# Fitting a minibinder to a STAS domain

The target is a sulfate transporter/antisigma-factor antagonist STAS protein from Rhodospirillales, and its sequence here may represent a single domain.

Target sequence: MGQDEIGDLGIIHLDGAQTLRTADETYSKLREEGGRYAVLEIDCLGVTEVDLSFIQMLIAARTRARSMGRTLRLAHPASGALLEALERGGFLTGIPDQATDQAFWLQPEKA

The binder has 81 residues and starts as: SLRVYDAFVEDEDGRLEEMIIDIDPYPGSDDERIKSIVVLVGGSFAFAVGTRDEILEKLKGRLSPRQLKVVEEALDEYLAQ

Backbone model:
Amino acid sequence: MGQDEIGDLGIIHLDGAQTLRTADETYSKLREEGGRYAVLEIDCLGVTEVDLSFIQMLIAARTRARSMGRTLRLAHPASGALLEALERGGFLTGIPDQATDQAFWLQPEKA
Amino acid sequence: SLRVYDAFVEDEDGRLEEMIIDIDPYPGSDDERIKSIVVLVGGSFAFAVGTRDEILEKLKGRLSPRQLKVVEEALDEYLAQ
């Protein structure tokens, strides 16, 4: 395991609008930092606007991290604009105890 | 349900370029033909919502013809389920 070149935990702080217009910049951050850490946390507390593209980007990035044996998770439970977008998009519907994906958004406990 | 396709496409220089394609039902529409798609390729992110043909048309200016062909194949595989 390449621990001497891979950090244990990294964090990305996202702010402002996280929409399709800003998606290239955000994805670049995720890709760059995702190669450096066994666990990458995404802090969305400063995010003020969210559209479907951001939600799907995080889902895709999580899936990519998992395929590489790495973890991507939120630094905090979804709140504010992110939570509202998740609710509008139907990502939180259903029985809460059935979905590991709901835990990704609402229960991002450390490993 | 989430379906992710991991594919490779040659760029203009003959180098292989990884593509990640994530296709999902679109929850904002009652029309089952409407899907959302995420494409991650190189340092770029592309996103579209629509029917199969609408998605391909929307991505035309964002993806190379080779990349778009990979997306078309992934969409057709997804829809054949």

The site is a mostly helical face of the target, formed by one stretch from L20 to R31, another from L52 to S67, and a helix end and loop from R88 to F91. Every structure and outcome here reflects how a prediction model sees the interface, and none comes from an experiment.

Each mutant is built on the best design so far, called the reference, and compared with it. Changes always refer to binder residues. The first reference is the starting design, which the model cannot place reliably on the target.

## 1. What happens with G42Q and F47H?

The mutant scores below the reference. A flexible loop glycine gains a polar side chain, and a ring on the fourth strand becomes smaller and more polar. Neither design has a dependable placement, so contacts cannot explain the drop.

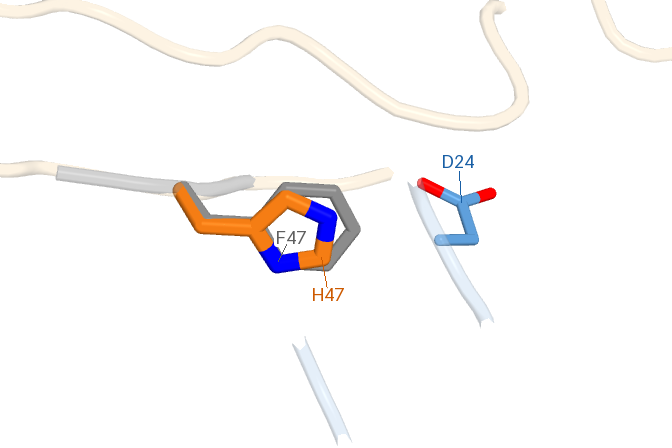
F47H near target D24, with the old binder overlaid on the new pose; in close-ups the old side chain is gray, the new one orange and target residues blue. In every panel, a dashed line is a polar contact in that particular model; a bond that most other predictions lack is treated as absent in the text.

## 2. How do E18Q, L40E and F45M fare?

Together they score below the reference. The second strand loses a charge, the third gains one in place of a leucine, and the fourth trades a ring for a flexible chain. The binder's position remains uncertain.

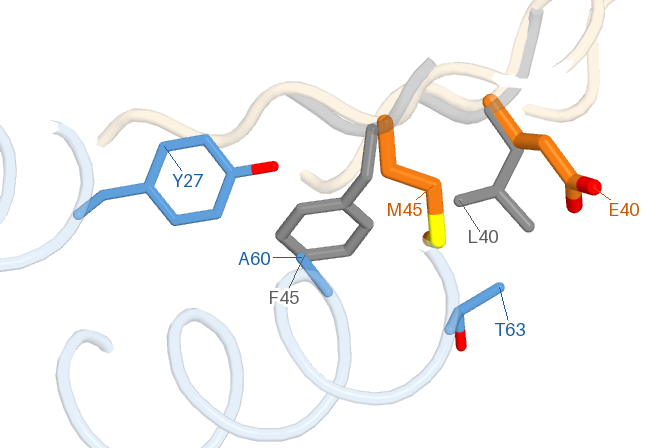
F45M and L40E near target Y27, A60 and T63, with the old binder overlaid.

## 3. What about L40Y, G42F and F47L?

This mutant scores below the reference. Rings arrive on the third strand and the following loop, while one leaves the fourth strand. Redistributing aromatic bulk this way yields no clear docking.

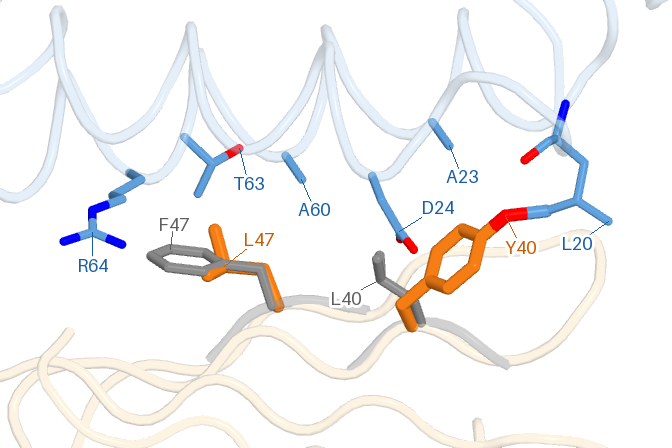
L40Y and F47L near target L20, D24, A60 and R64, with the old binder overlaid.

## 4. Where do L40Q and F47P leave the design?

It scores below the reference. Two hydrophobic strand residues are replaced, one by a proline, which cannot donate a backbone hydrogen bond. That could disturb the sheet, but with no trustworthy pose this is conjecture.

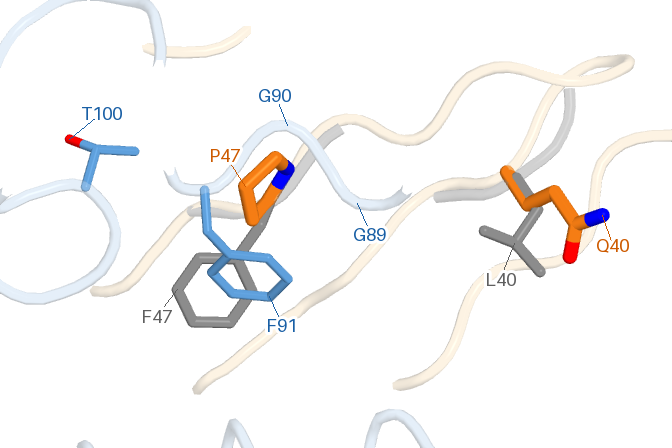
F47P and L40Q near target G89, G90 and F91, with the old binder overlaid.

## 5. What comes of L2F with I20V?

The pair scores below the reference. The loop at the start of the chain gains a ring, and the second strand loses one carbon. Both positions stay hydrophobic, and the placement stays unresolved.

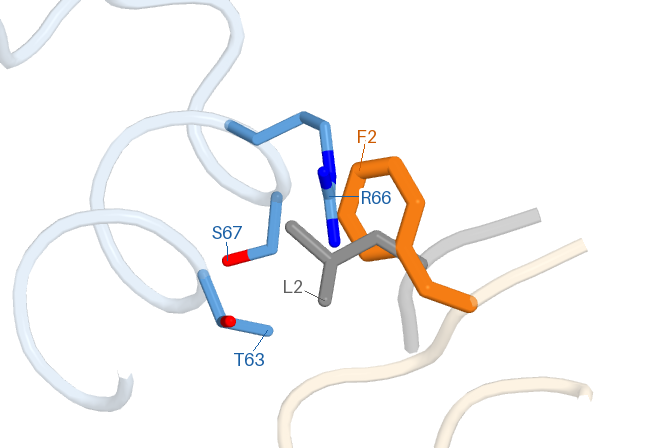
L2F near target T63, R66 and S67, with the old binder overlaid.

## 6. And if I20V is paired with F45L?

The result scores below the reference. Both changes shrink hydrophobic strand residues, and there are no reliable contacts to interpret. I20V has now lost twice, though never on its own.

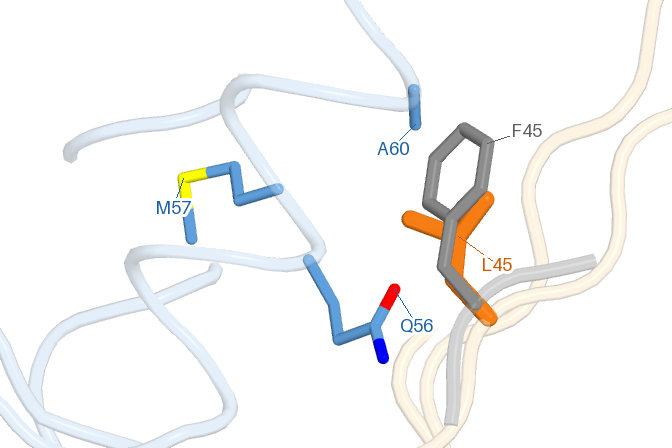
F45L near target Q56, M57 and A60, with the old binder overlaid.

## 7. What do G43I and F47N do?

They score below the reference. Isoleucine restricts a loop position that was free to bend, and asparagine puts a small amide in place of a ring. The model still cannot settle the binder.

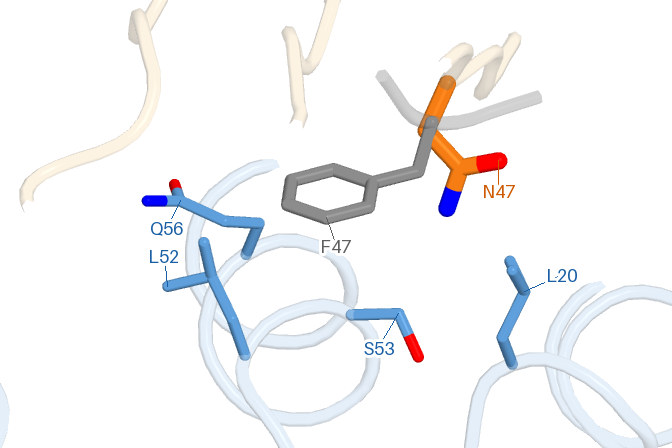
F47N with target L20, L52, S53 and Q56.

## 8. How does the trio E18K, Y26F and L40M compare?

It scores below the reference. A strand charge is reversed, a loop tyrosine loses its hydroxyl, and a leucine becomes more flexible. Without a firm pose, the cause stays open.

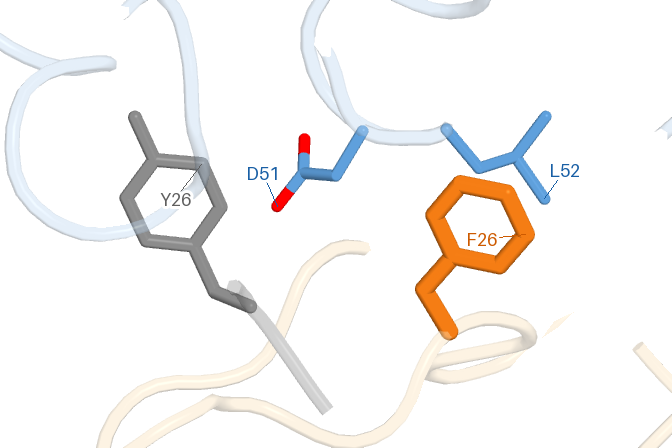
Y26F near target D51 and L52, with the old binder overlaid.

## 9. What follows from L2N and F47V?

This combination scores below the reference. Valine generally suits a strand, but both changes remove hydrophobic surface. No convincing interface appears.

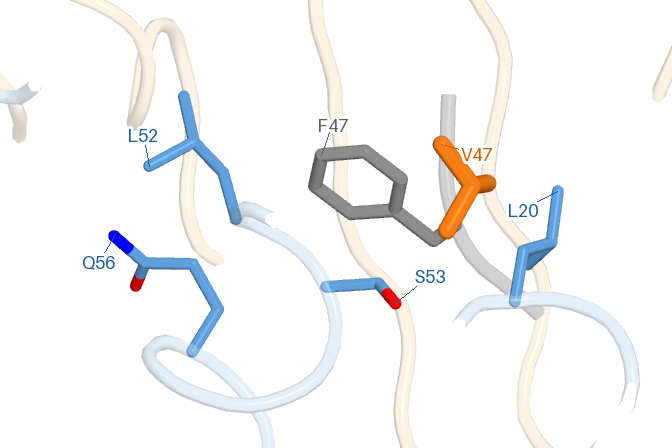
F47V with target L20, L52, S53 and Q56.

## 10. What if L40Y and F47L come with S44D?

The three score below the reference. Two changes from mutant 3 return, now with a negative charge on the fourth strand instead of a ring in the loop. The docking is again uncertain.

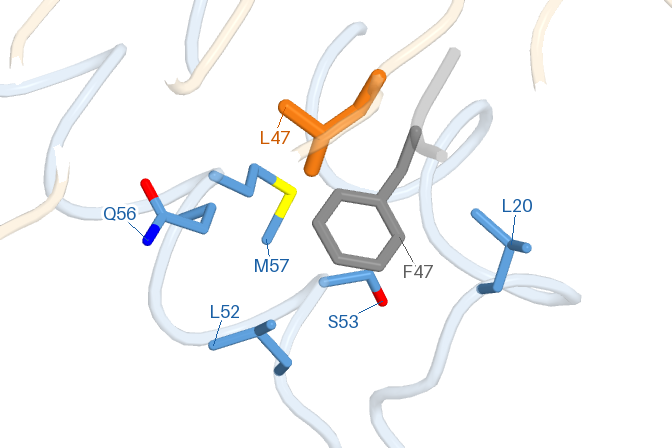
F47L with target L20, L52, S53, Q56 and M57.

## 11. Where do E18I, Y26F and L40A land?

They score below the reference. A charge and a hydroxyl disappear, and position 40 shrinks to a methyl group. With the binder still unplaced, contacts offer no explanation, and the starting design remains the reference.

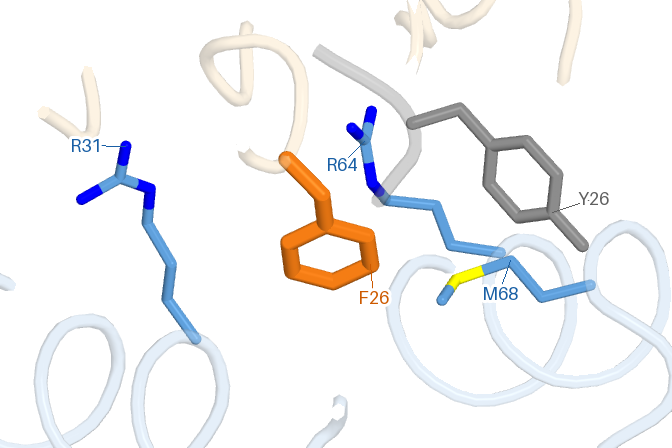
Y26F near target R31, R64 and M68, with the old binder overlaid.

## 12. What is the effect of L2M and D22V?

The mutant scores far above the reference, and both changes are carried forward. Where there was no reliable pose, there is now a defined interface. Binder M2, in the first loop, rests against target I59 and F91. Binder V22, on the second strand, nestles against target Q56, I59 and A60, and its backbone hydrogen-bonds to Q56.

Why might this work? Aspartate is costly to bury against isoleucine and alanine, whereas valine is nonpolar and favors strands. Methionine can bend to fit a neighboring hydrophobic surface. The changes arrive together, so neither can claim the gain alone.

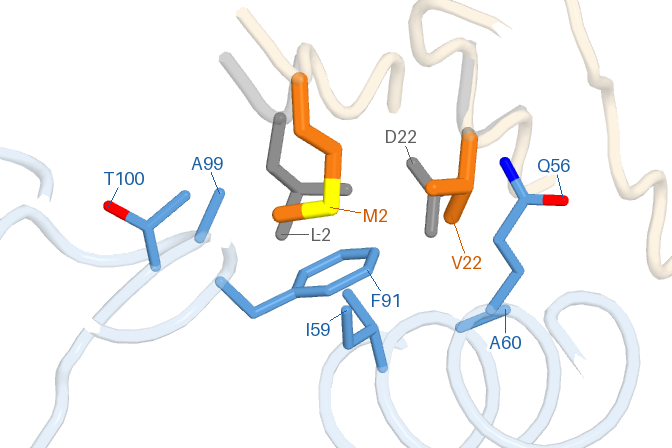
L2M and D22V near target Q56, I59, A60 and F91, with the old binder overlaid.

## 13. How does the design respond to P27K and G43E?

It scores above the reference and takes its place. Both changes are in loops. Binder K27 lies against target G89, as the proline did. Binder G43 only grazed target Y27 and R31, whereas E43 settles against R31. An acid beside an arginine is plausibly favorable, although no salt bridge is modelled between them.

Elsewhere, a salt bridge does form, between binder R62 and target D24. Two backbone hydrogen bonds disappear, from binder V22 to target Q56 and from binder G42 to target R64. The gain may therefore reflect a shift across the interface as much as either new side chain.

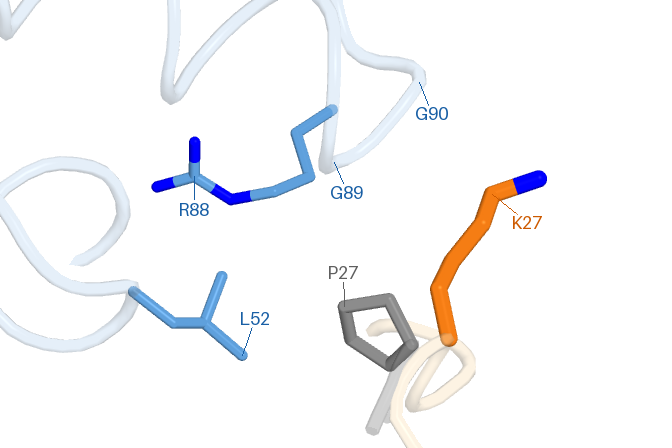
P27K with target L52, R88, G89 and G90.

## 14. What do D24M, V38A and K58Q bring?

This mutant scores above the reference, so all three changes are kept. On the second strand, the binder's D24 touched only target F91, while M24 reaches both F91 and Q56. A flexible, nonpolar chain probably suits that aromatic neighbor better than a charge does.

On the third strand, binder A38 keeps valine's contact with target Q56 using less bulk. Position 58, in the binder's first helix, makes no lasting target contact before or after. Binder V22 recovers its backbone hydrogen bond to Q56, while binder S36 loses its own backbone bond to Q56 and its contact with target L52. The three changes are not tested separately.

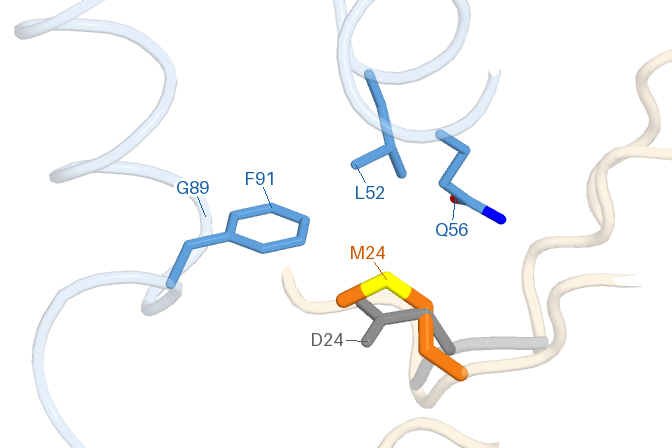
D24M with target L52, Q56, G89 and F91.

## 15. How do V22A and K27V turn out?

They score far below the reference and are dropped. Binder V22 had sat against target Q56, I59 and A60, and binder K27 against target G89. Now the model can no longer place the binder reliably.

Alanine could still make the backbone hydrogen bond, but it may be too small to cover the patch that valine covered. A branched valine at 27 might also reshape the loop. Either change, or both, could be responsible.

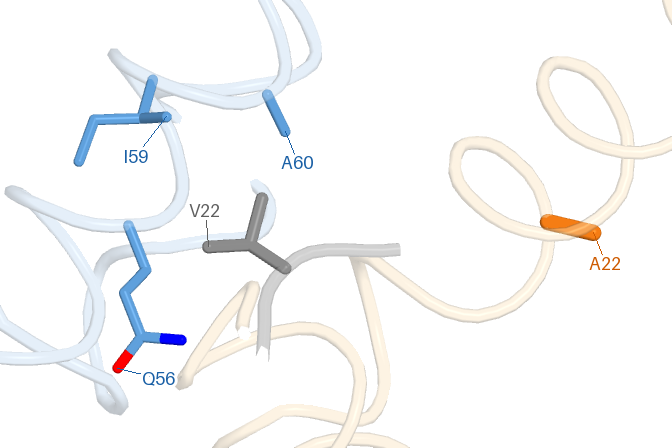
V22A near target Q56, I59 and A60, with the mutant overlaid on the earlier design's pose.

## 16. What happens with V22L, M24Y and A38L?

The mutant scores far below the reference, which stays in place. Yet the local contacts look appealing. Binder L22 keeps all of valine's partners and its backbone hydrogen bond. Binder Y24 holds target F91, leaves Q56, reaches L52 and G89, and hydrogen-bonds to the G89 backbone. Binder L38 adds target M57 to its contact with Q56.

What shifts farther away? Binder F45 gains target L20 and D24 but loses S53. Binder Y26 loses target L52, and binder L40 loses target A61. Three larger side chains around target Q56 may push the sheet out of its fit, although the contacts do not establish this or single out one change.

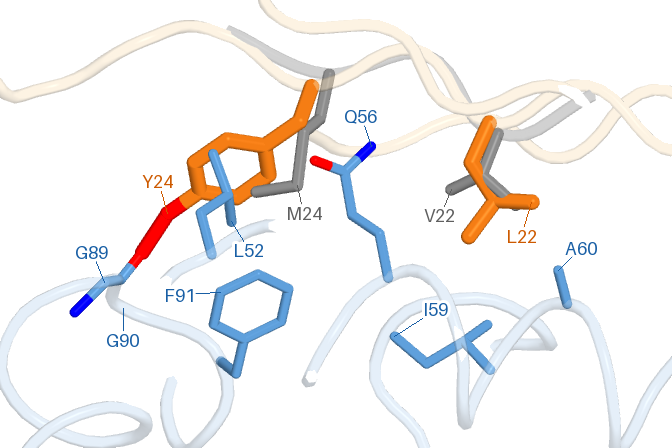
M24Y and V22L with target L52, Q56, I59, A60, G89 and F91.

## What does this target want from a binder?

The best design is mutant 14, which carries L2M, D22V, D24M, P27K, V38A, G43E and K58Q. It scores far above the start, and its interface is predicted with confidence.

Final sequence: SMRVYDAFVEDEDGRLEEMIIVIMPYKGSDDERIKSIAVLVGESFAFAVGTRDEILEQLKGRLSPRQLKVVEEALDEYLAQ

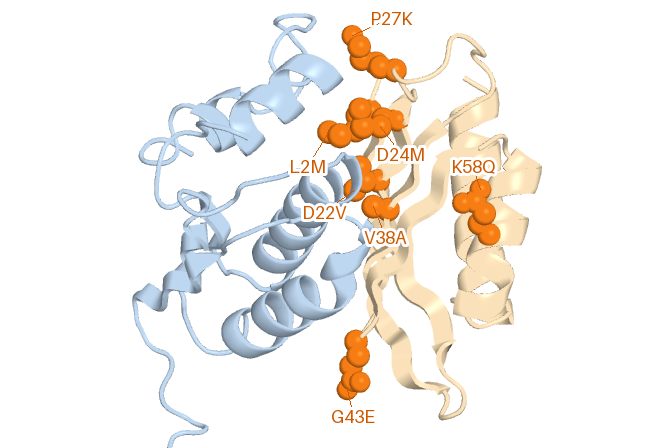
The final complex, with the target pale blue, the binder pale orange and side chains that differ from the start as orange spheres.

The predictions favor a largely hydrophobic sheet laid across the target's helices. At its center, they favor a compact, branched valine at binder position 22, covering target I59 and A60 and hydrogen-bonding through its backbone to Q56. Beside it they favor flexible methionines, M2 against target I59 and M24 against Q56 and F91, with a small A38 also against Q56.

Retained hydrophobic residues extend the modelled interface. Binder V4 meets target T63, I20 covers A60, T63 and R64, and L40 covers Y27, A60 and A61. Two rings complete the face, binder F45 against target A23, Y27, S53 and M57, and binder F47 against L20, L52 and S53. Every mutant altering position 20, 40, 45 or 47 loses, but always with other changes and without a reliable pose, so the case for keeping them rests mainly on these contacts.

Polar groups supply the rest. Binder E18, S36 and the G42 backbone hydrogen-bond to target S67, Q56 and Y27, respectively. In the loops, binder Y26, K27 and E43 meet target L52, G89 and R31.

The predictions argue against keeping aspartates at binder positions 22 and 24, against shrinking 22 while placing valine at 27, and against enlarging 22, 24 and 38 together. These lessons come from combined changes, but they point toward nonpolar side chains of moderate size around target Q56.